# A nanobody against a peptidylprolyl isomerase, mutation by mutation

A tyrosine on one of the target's strands marks this site, which mixes oily side chains with acidic loops. The target is a peptidylprolyl isomerase from Imperialibacter, and the binder is a 121-residue nanobody. All structures and effects on binding here are computed, not measured.

Target: MLTVQKEHIISLRYTMKDDQGVLLEDRMSGRPVEFLYGSGEILPELEANLSGMVPGDVANLNFSTELGNSLVSYFFEVVVEDVRKATESEIANGRPEGAKENTDCGPECECW

Starting binder: QVQLVESGGGMVQPGGSLRLSCAASGFKLDYHSTHWVRRAPGKGPEWVSTITPYNNSTSYADSVEGRFTISRDNAKNTLYLQMNSLKPEDTALYYCAKIKMSLRKDSQTYWGQGTQVTVSS

The two are predicted to dock like this:
Amino acid sequence: MLTVQKEHIISLRYTMKDDQGVLLEDRMSGRPVEFLYGSGEILPELEANLSGMVPGDVANLNFSTELGNSLVSYFFEVVVEDVRKATESEIANGRPEGAKENTDCGPECECW
Amino acid sequence: QVQLVESGGGMVQPGGSLRLSCAASGFKLDYHSTHWVRRAPGKGPEWVSTITPYNNSTSYADSVEGRFTISRDNAKNTLYLQMNSLKPEDTALYYCAKIKMSLRKDSQTYWGQGTQVTVSS
């Protein structure tokens, strides 16, 4: 099995919840999120925690940001669906070849 | 575009009440956590209250719990803060805020311009 690392295309599925367990985003169905590892498309703190994972692996990750004098935390359950070696063209372009934008947005639509 | 517009501020005596409104556009309140934050003169920003999407779970800063109530009207896409038993220390510019959080590196916080609340004798 290939591992999550530089020069590889990663396919992920995930959910994002707040600290109360409220589901804020659900990307476990539909088209997976695809990206070139190390390209800067993914939050760096979250991307770093995926290094070395294989397809089928699950990570529970969190990210916090400030809001006034308080912190707001987000909890991700991330499933690595696929890891494949990127082509030379994909490395040069910084993104997967043939990737199509998801134009269907759910009720949470902020896709633009 | 995401836009937040606060209103309903004003001058009130201690012990009085005010209701703040935040009209939201460019997103639906029922799918996103939204927040009230205030900035008192000479002080840094202080989180006041949050309401979560879907189940309407609410939370409050200790300084306002029991006196303030956050709510939202999904049909009007408007967030509210009912402020009762107001004290001089509640004097501040009140903002509503929305955090865009995603796995992708495009997260940011949206703010309105704020509405002034002044509590004085």

Numbering runs sequentially along each chain, without an antibody scheme.

## Ala97Leu and Leu103Gln

In the binder's CDR3 loop, Ala97 grazes target Leu67, while Leu103 rests against target Tyr14, Ile42, Leu46 and Phe76. Do Ala97Leu and Leu103Gln improve on the starting affinity?

No, predicted affinity is far poorer, and no reliable pose emerges. A polar glutamine probably suits this oily patch badly, though Leu97 may share the blame.

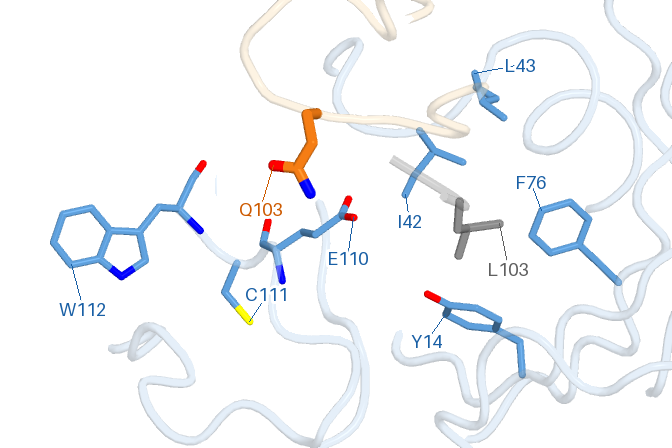
Leu103Gln overlaid on the earlier pose, with the old side chain gray, the new one orange, and target residues including Tyr14, Ile42 and Phe76 blue. These views use one predicted model apiece and draw its polar contacts as dashes; the discussion ignores those that don't recur across predictions.

## Leu103Phe and Arg104Leu

Next to Leu103 and its oily patch, binder Arg104 forms a salt bridge with target Glu41. What do Leu103Phe and Arg104Leu do to complex formation?

It is predicted to be disfavored. Phe103 additionally reaches target Leu12 and Val78, while Leu104 trades the bridge for target Val33, Asn102 and Thr103. CDR2 loses contacts, so the larger ring may disturb the fit, but neither mutation is tested alone.

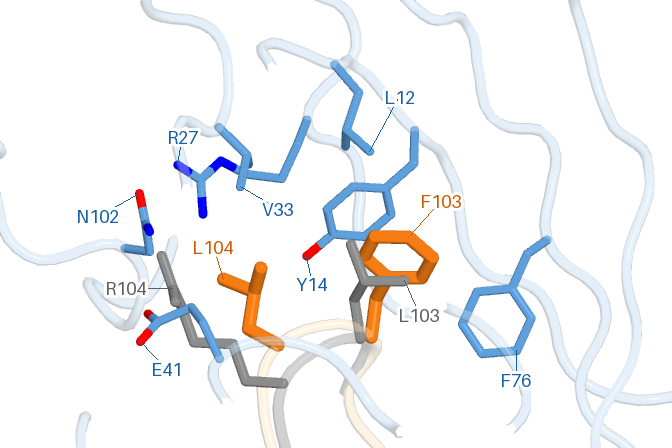
Leu103Phe and Arg104Leu with target Leu12, Tyr14, Val33 and Glu41.

## Ser102Asn and Leu103Gln

Binder Ser102 brushes target Glu25, Leu43 and Phe76, beside Leu103's patch. Could Ser102Asn with Leu103Gln cost some grip?

Yes, the modelled grip loosens greatly, leaving no dependable pose. Glutamine is again the suspect, and the starting design stays.

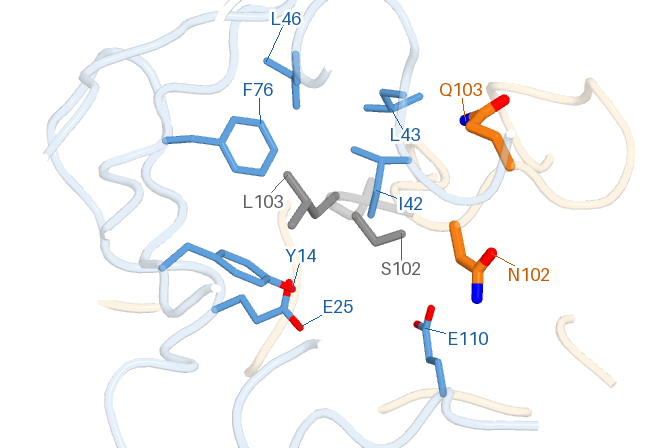
Ser102Asn and Leu103Gln on the earlier pose, near target Tyr14, Glu25 and Phe76.

## Lys105Ala

Lys105 in CDR3 leans on target Pro44 and shares a backbone hydrogen bond with target Glu41. Does Lys105Ala give better affinity?

Yes, predicted affinity improves, making this the best design so far. Alanine keeps the hydrogen bond and meets target Ile42. A small side chain probably lets the backbones settle together more easily.

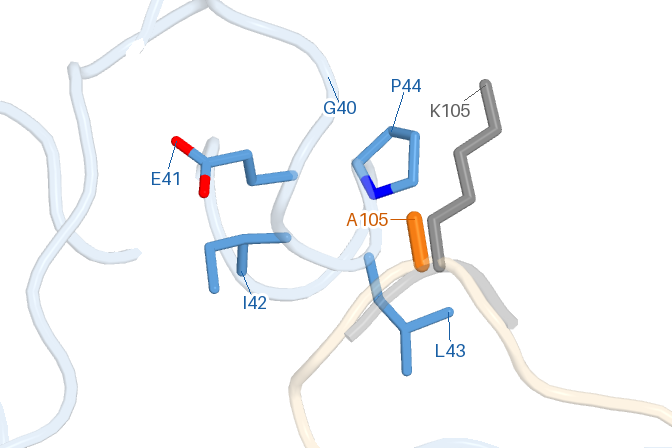
Lys105Ala beside target Glu41, Ile42 and Pro44.

## Ser102Tyr

Binder Ser102 now lightly contacts target Tyr14, Met16, Glu25, Leu43 and Phe76. How does Ser102Tyr affect complex formation?

It is predicted to be strongly disfavored. Tyrosine presses against target Met16, Leu24 and Glu25, but the binder shifts and loses contacts with target Leu67 and Asn69. The ring seems to make room for itself at the expense of the wider interface.

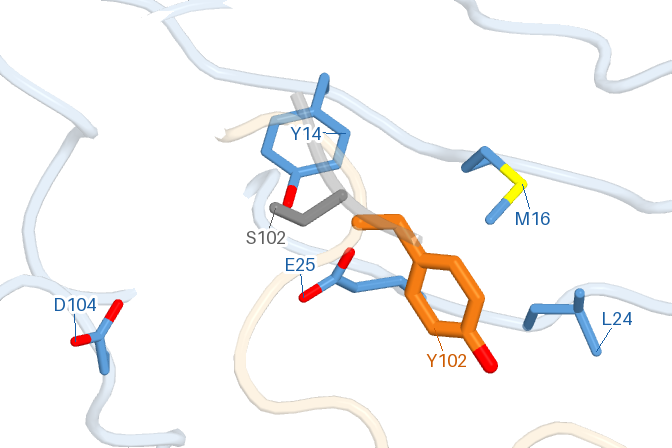
Ser102Tyr with target Met16, Leu24 and Glu25.

## Ser102Ile

Could Ser102Ile, replacing the same lightly engaged serine, weaken the binder's grip?

Yes, the computed grip is far looser, and the binder cannot be placed reliably. A side chain that branches close to the backbone may crowd this spot.

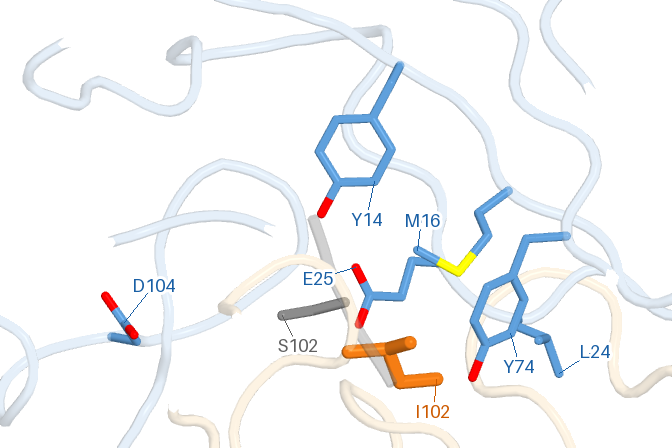
Ser102Ile near target Tyr14, Met16 and Glu25.

## Pro53Ala and Leu103Ile

Pro53 in CDR2 lies against target Val22 and Leu24, while binder Leu103 occupies the patch around target Tyr14. Do Pro53Ala and Leu103Ile raise affinity over the best design so far?

Yes, predicted affinity is better, and both are kept. Ala53 only skims its neighbors. Ile103 retains target Tyr14, Leu46 and a backbone hydrogen bond to Leu43, while binder Met101 exchanges target Phe63 for Phe76. CDR3 may seat better, though either mutation could be responsible.

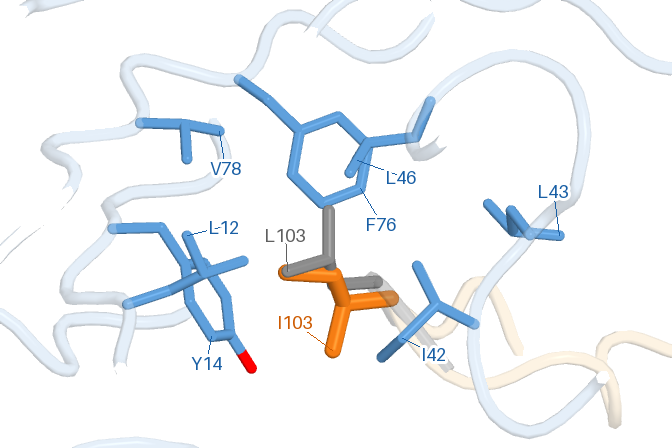
Leu103Ile among target Tyr14, Leu43, Leu46 and Phe76.

## Ala105Ile

Binder Ala105 bonds through its backbone to target Glu41. What does Ala105Ile mean for complex formation?

The prediction turns sharply against it, with no trustworthy pose. Branched bulk probably obstructs the backbone pairing, whereas the original flexible lysine could bend away.

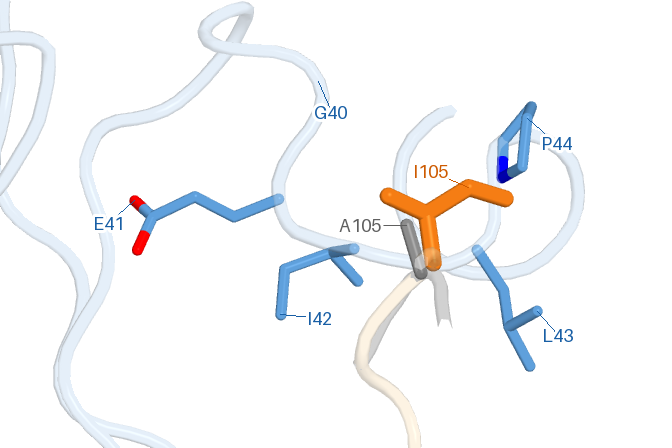
Ala105Ile beside target Glu41, Ile42 and Pro44.

## Arg104Tyr

Binder Arg104 still pairs its charge with target Glu41. Could Arg104Tyr cost some grip?

No, the predicted grip tightens, and the mutation is carried forward. Tyrosine lies against target Val33 and Ile42. Covering these nonpolar side chains may be worth more than a salt bridge that competes with water.

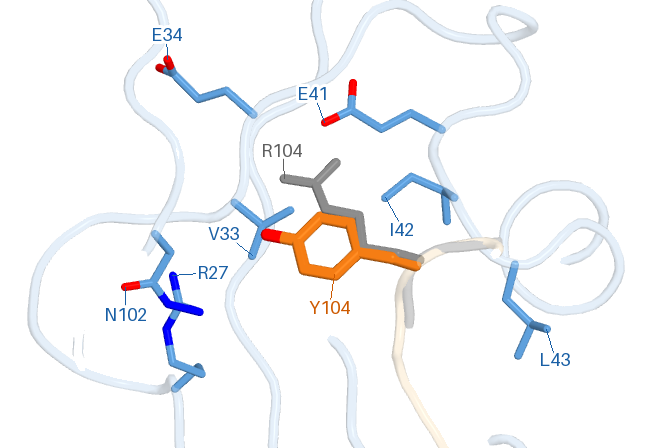
Arg104Tyr with target Val33, Glu41 and Ile42.

## Tyr31Met and Met101Trp

Tyr31 in CDR1 grazes target Pro107 and Glu108, and Met101 in CDR3 nestles among target Met16, Tyr74 and Phe76. Do Tyr31Met and Met101Trp improve affinity?

No, predicted affinity is much poorer. Met31 finds no lasting partner, Trp101 loses target Phe76, and binder Ile99 loses target Thr65 and Tyr74. The rigid indole may displace its neighbors, although its effect is not isolated.

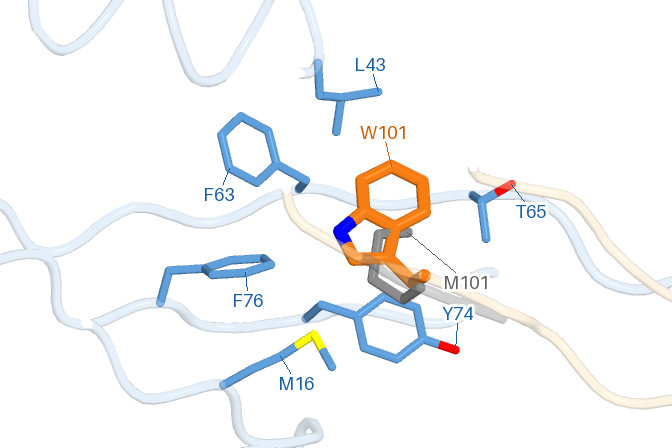
Met101Trp among target Met16, Tyr74 and Phe76.

## Ser102Ile and Ser107Val

Both CDR3 serines skim target Leu43, and Ser102 also brushes target Phe76. How does complex formation respond to Ser102Ile and Ser107Val?

It is predicted to be heavily disfavored, with no clear pose. Ile102 was damaging alone, so this says little about Val107.

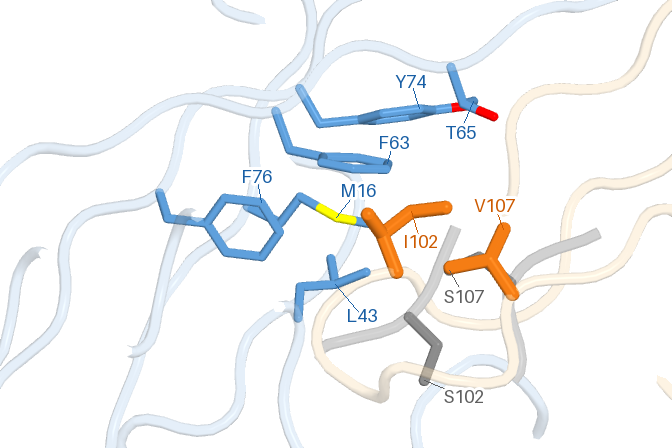
Ser102Ile and Ser107Val with target Met16, Leu43 and Phe76.

## His35Phe and Tyr104Asn

His35 in CDR1 contacts target Leu67, while binder Tyr104 covers target Val33 and Ile42. Could His35Phe and Tyr104Asn loosen the grip?

Yes, the modelled grip slackens greatly, and the pose is uncertain. Asparagine probably cannot replace the ring's nonpolar surface, and phenylalanine may fit poorly where histidine sat.

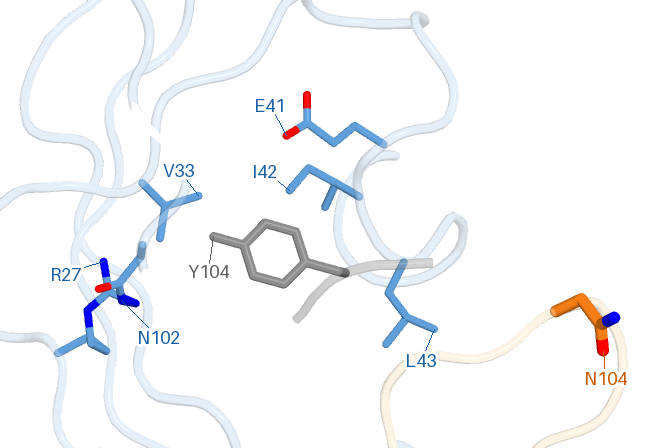
Tyr104Asn on the earlier pose, near target Val33 and Ile42.

## Ser33Ile

Ser33 in CDR1 just reaches target Asp18. Does Ser33Ile bring better affinity?

No, predicted affinity falls steeply, and no convincing pose remains. A larger, oily group may be unwelcome beside a carboxylate.

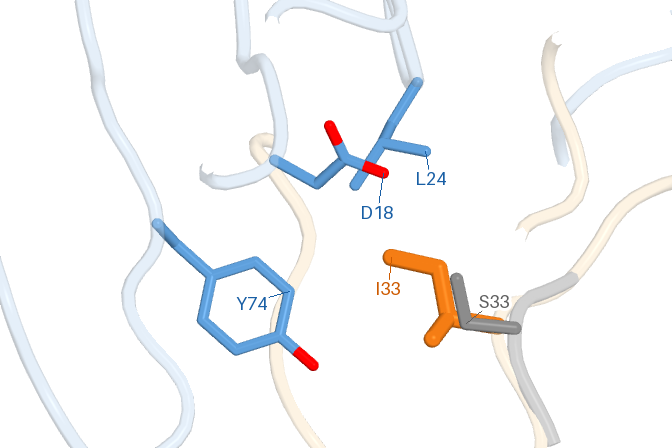
Ser33Ile on the earlier pose, near target Asp18, Leu24 and Tyr74.

## Tyr31Phe and Ser102Asn

Binder Tyr31 lightly meets target Pro107 and Glu108, as binder Ser102 does target Leu43 and Phe76. What happens to complex formation with Tyr31Phe and Ser102Asn?

It is predicted to be about unchanged, and neither is kept. Phe31 has no stable contact, and Asn102 makes only glancing ones. A compact polar residue seems acceptable at 102, which points to Gln103 as the problem in the third round.

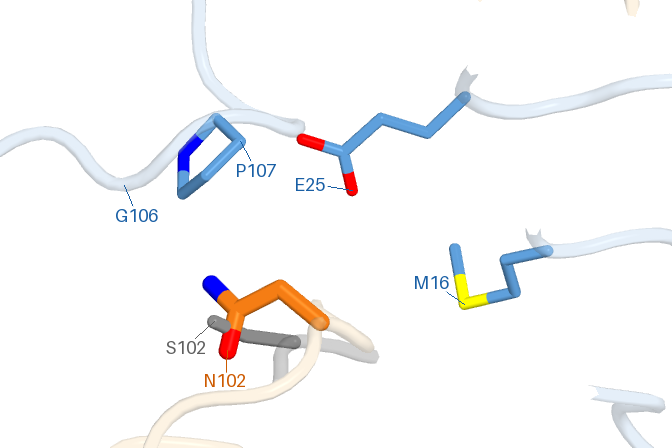
Ser102Asn near target Met16, Glu25 and Pro107.

## His35Val

Binder His35 sits against target Leu67. Could His35Val cost grip?

Yes, the expected grip is far weaker, with no reliable pose. Since the pair containing Phe35 also fared badly, histidine's shape and polarity may matter more than oiliness.

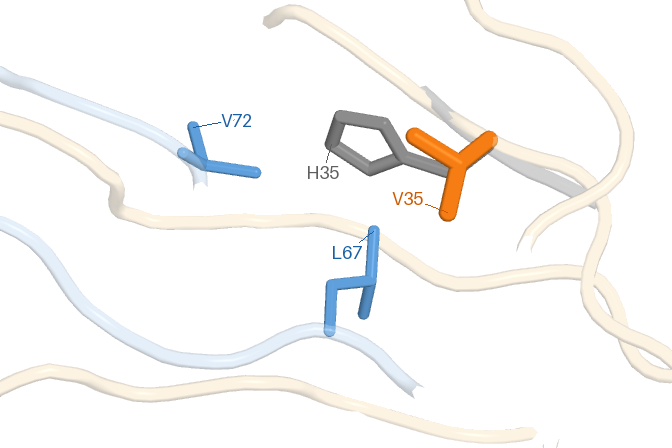
His35Val on the earlier pose, beside target Leu67 and Val72.

## Gly26Phe and Met101Tyr

Gly26 in CDR1 grazes target Trp112, and binder Met101 lies among target Met16, Tyr74 and Phe76. Do Gly26Phe and Met101Tyr increase affinity?

No, computed affinity is far poorer, and the binder's placement is unresolved. As with tryptophan, a ring at 101 may fit worse than flexible methionine, though losing glycine could also strain CDR1.

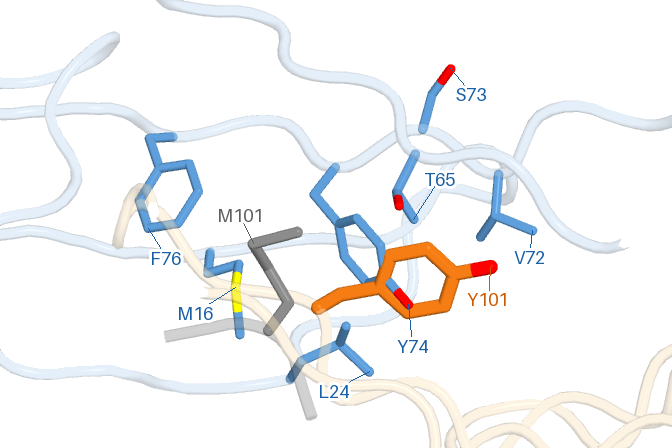
Met101Tyr on the earlier pose, among target Met16, Tyr74 and Phe76.

## Gly26Glu and Ala105Leu

Binder Gly26 borders target Trp112, and binder Ala105 pairs with the backbone of target Glu41. How do Gly26Glu and Ala105Leu affect complex formation?

It is predicted to be strongly disfavored, without a dependable pose. Leucine may crowd position 105 as isoleucine seems to, but Glu26 could contribute.

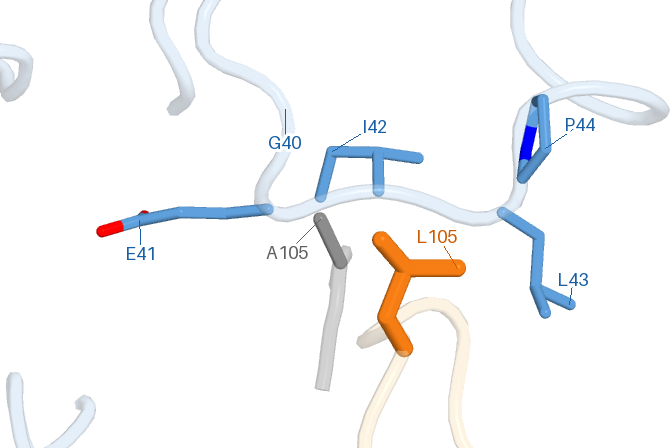
Ala105Leu beside target Glu41, Ile42 and Pro44.

## Thr58Ala

Thr58 in CDR2 has no persistent target contact. Could Thr58Ala reduce the grip?

No, the predicted grip stays about as before, and the mutation is not kept. Alanine also finds no partner, probably because this position lies outside the interface.

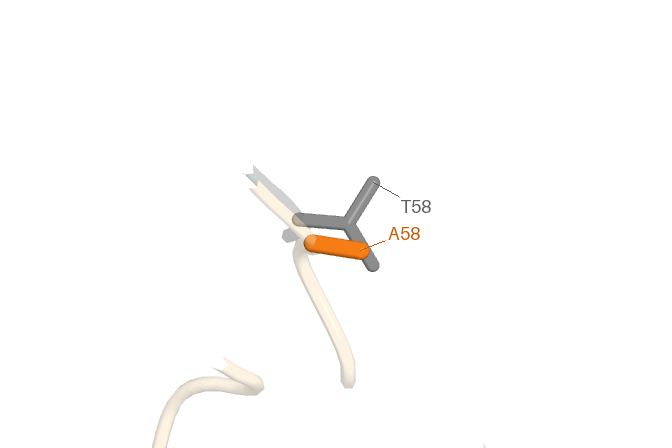
Thr58Ala, with no target residue close enough to draw.

## Pro53Ala, Leu103Ile, Arg104Tyr and Lys105Ala together

The best design overall carries these four mutations. It is predicted to bind far better than the start, with a confidently modelled interface.

Final binder: QVQLVESGGGMVQPGGSLRLSCAASGFKLDYHSTHWVRRAPGKGPEWVSTITAYNNSTSYADSVEGRFTISRDNAKNTLYLQMNSLKPEDTALYYCAKIKMSIYADSQTYWGQGTQVTVSS

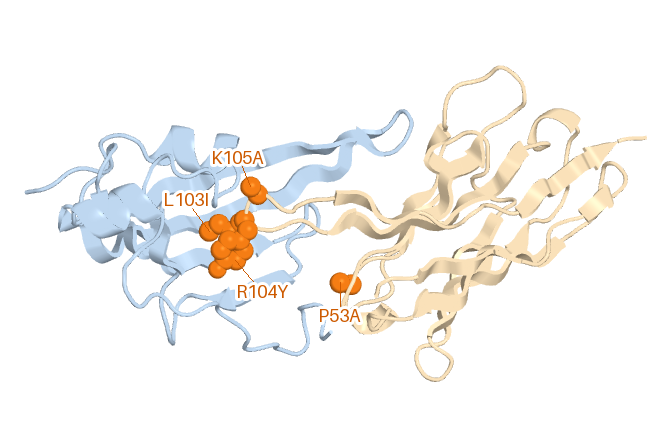
The final complex, with the target pale blue, the binder pale orange and the mutated side chains as orange spheres.

## What does this target want from a binder?

The predictions favor a CDR3 that lays well-fitted nonpolar side chains across the site. Binder Ile99 meets target Thr65, Leu67, Val72 and Tyr74, and flexible Met101 fits target Met16, Tyr74 and Phe76. An aliphatic residue at 103 suits target Tyr14 and Leu46, while tyrosine at 104 covers target Val33 and Ile42. Backbone bonds from 103 and a small Ala105 fasten the loop to target Leu43 and Glu41.

Around this core, binder His35, Val37 and Trp111 hold target Leu67, binder Pro45 and Trp47 hydrogen-bond to target Asn69, and binder Lys98 pairs with target Glu110.

The predictions also favor keeping the binder's Ser33, His35 and a compact polar residue at 102, and avoiding branched bulk at 105. Glutamine at 103 and aromatic rings at 101 look unfavorable too, though that evidence comes only from paired mutations.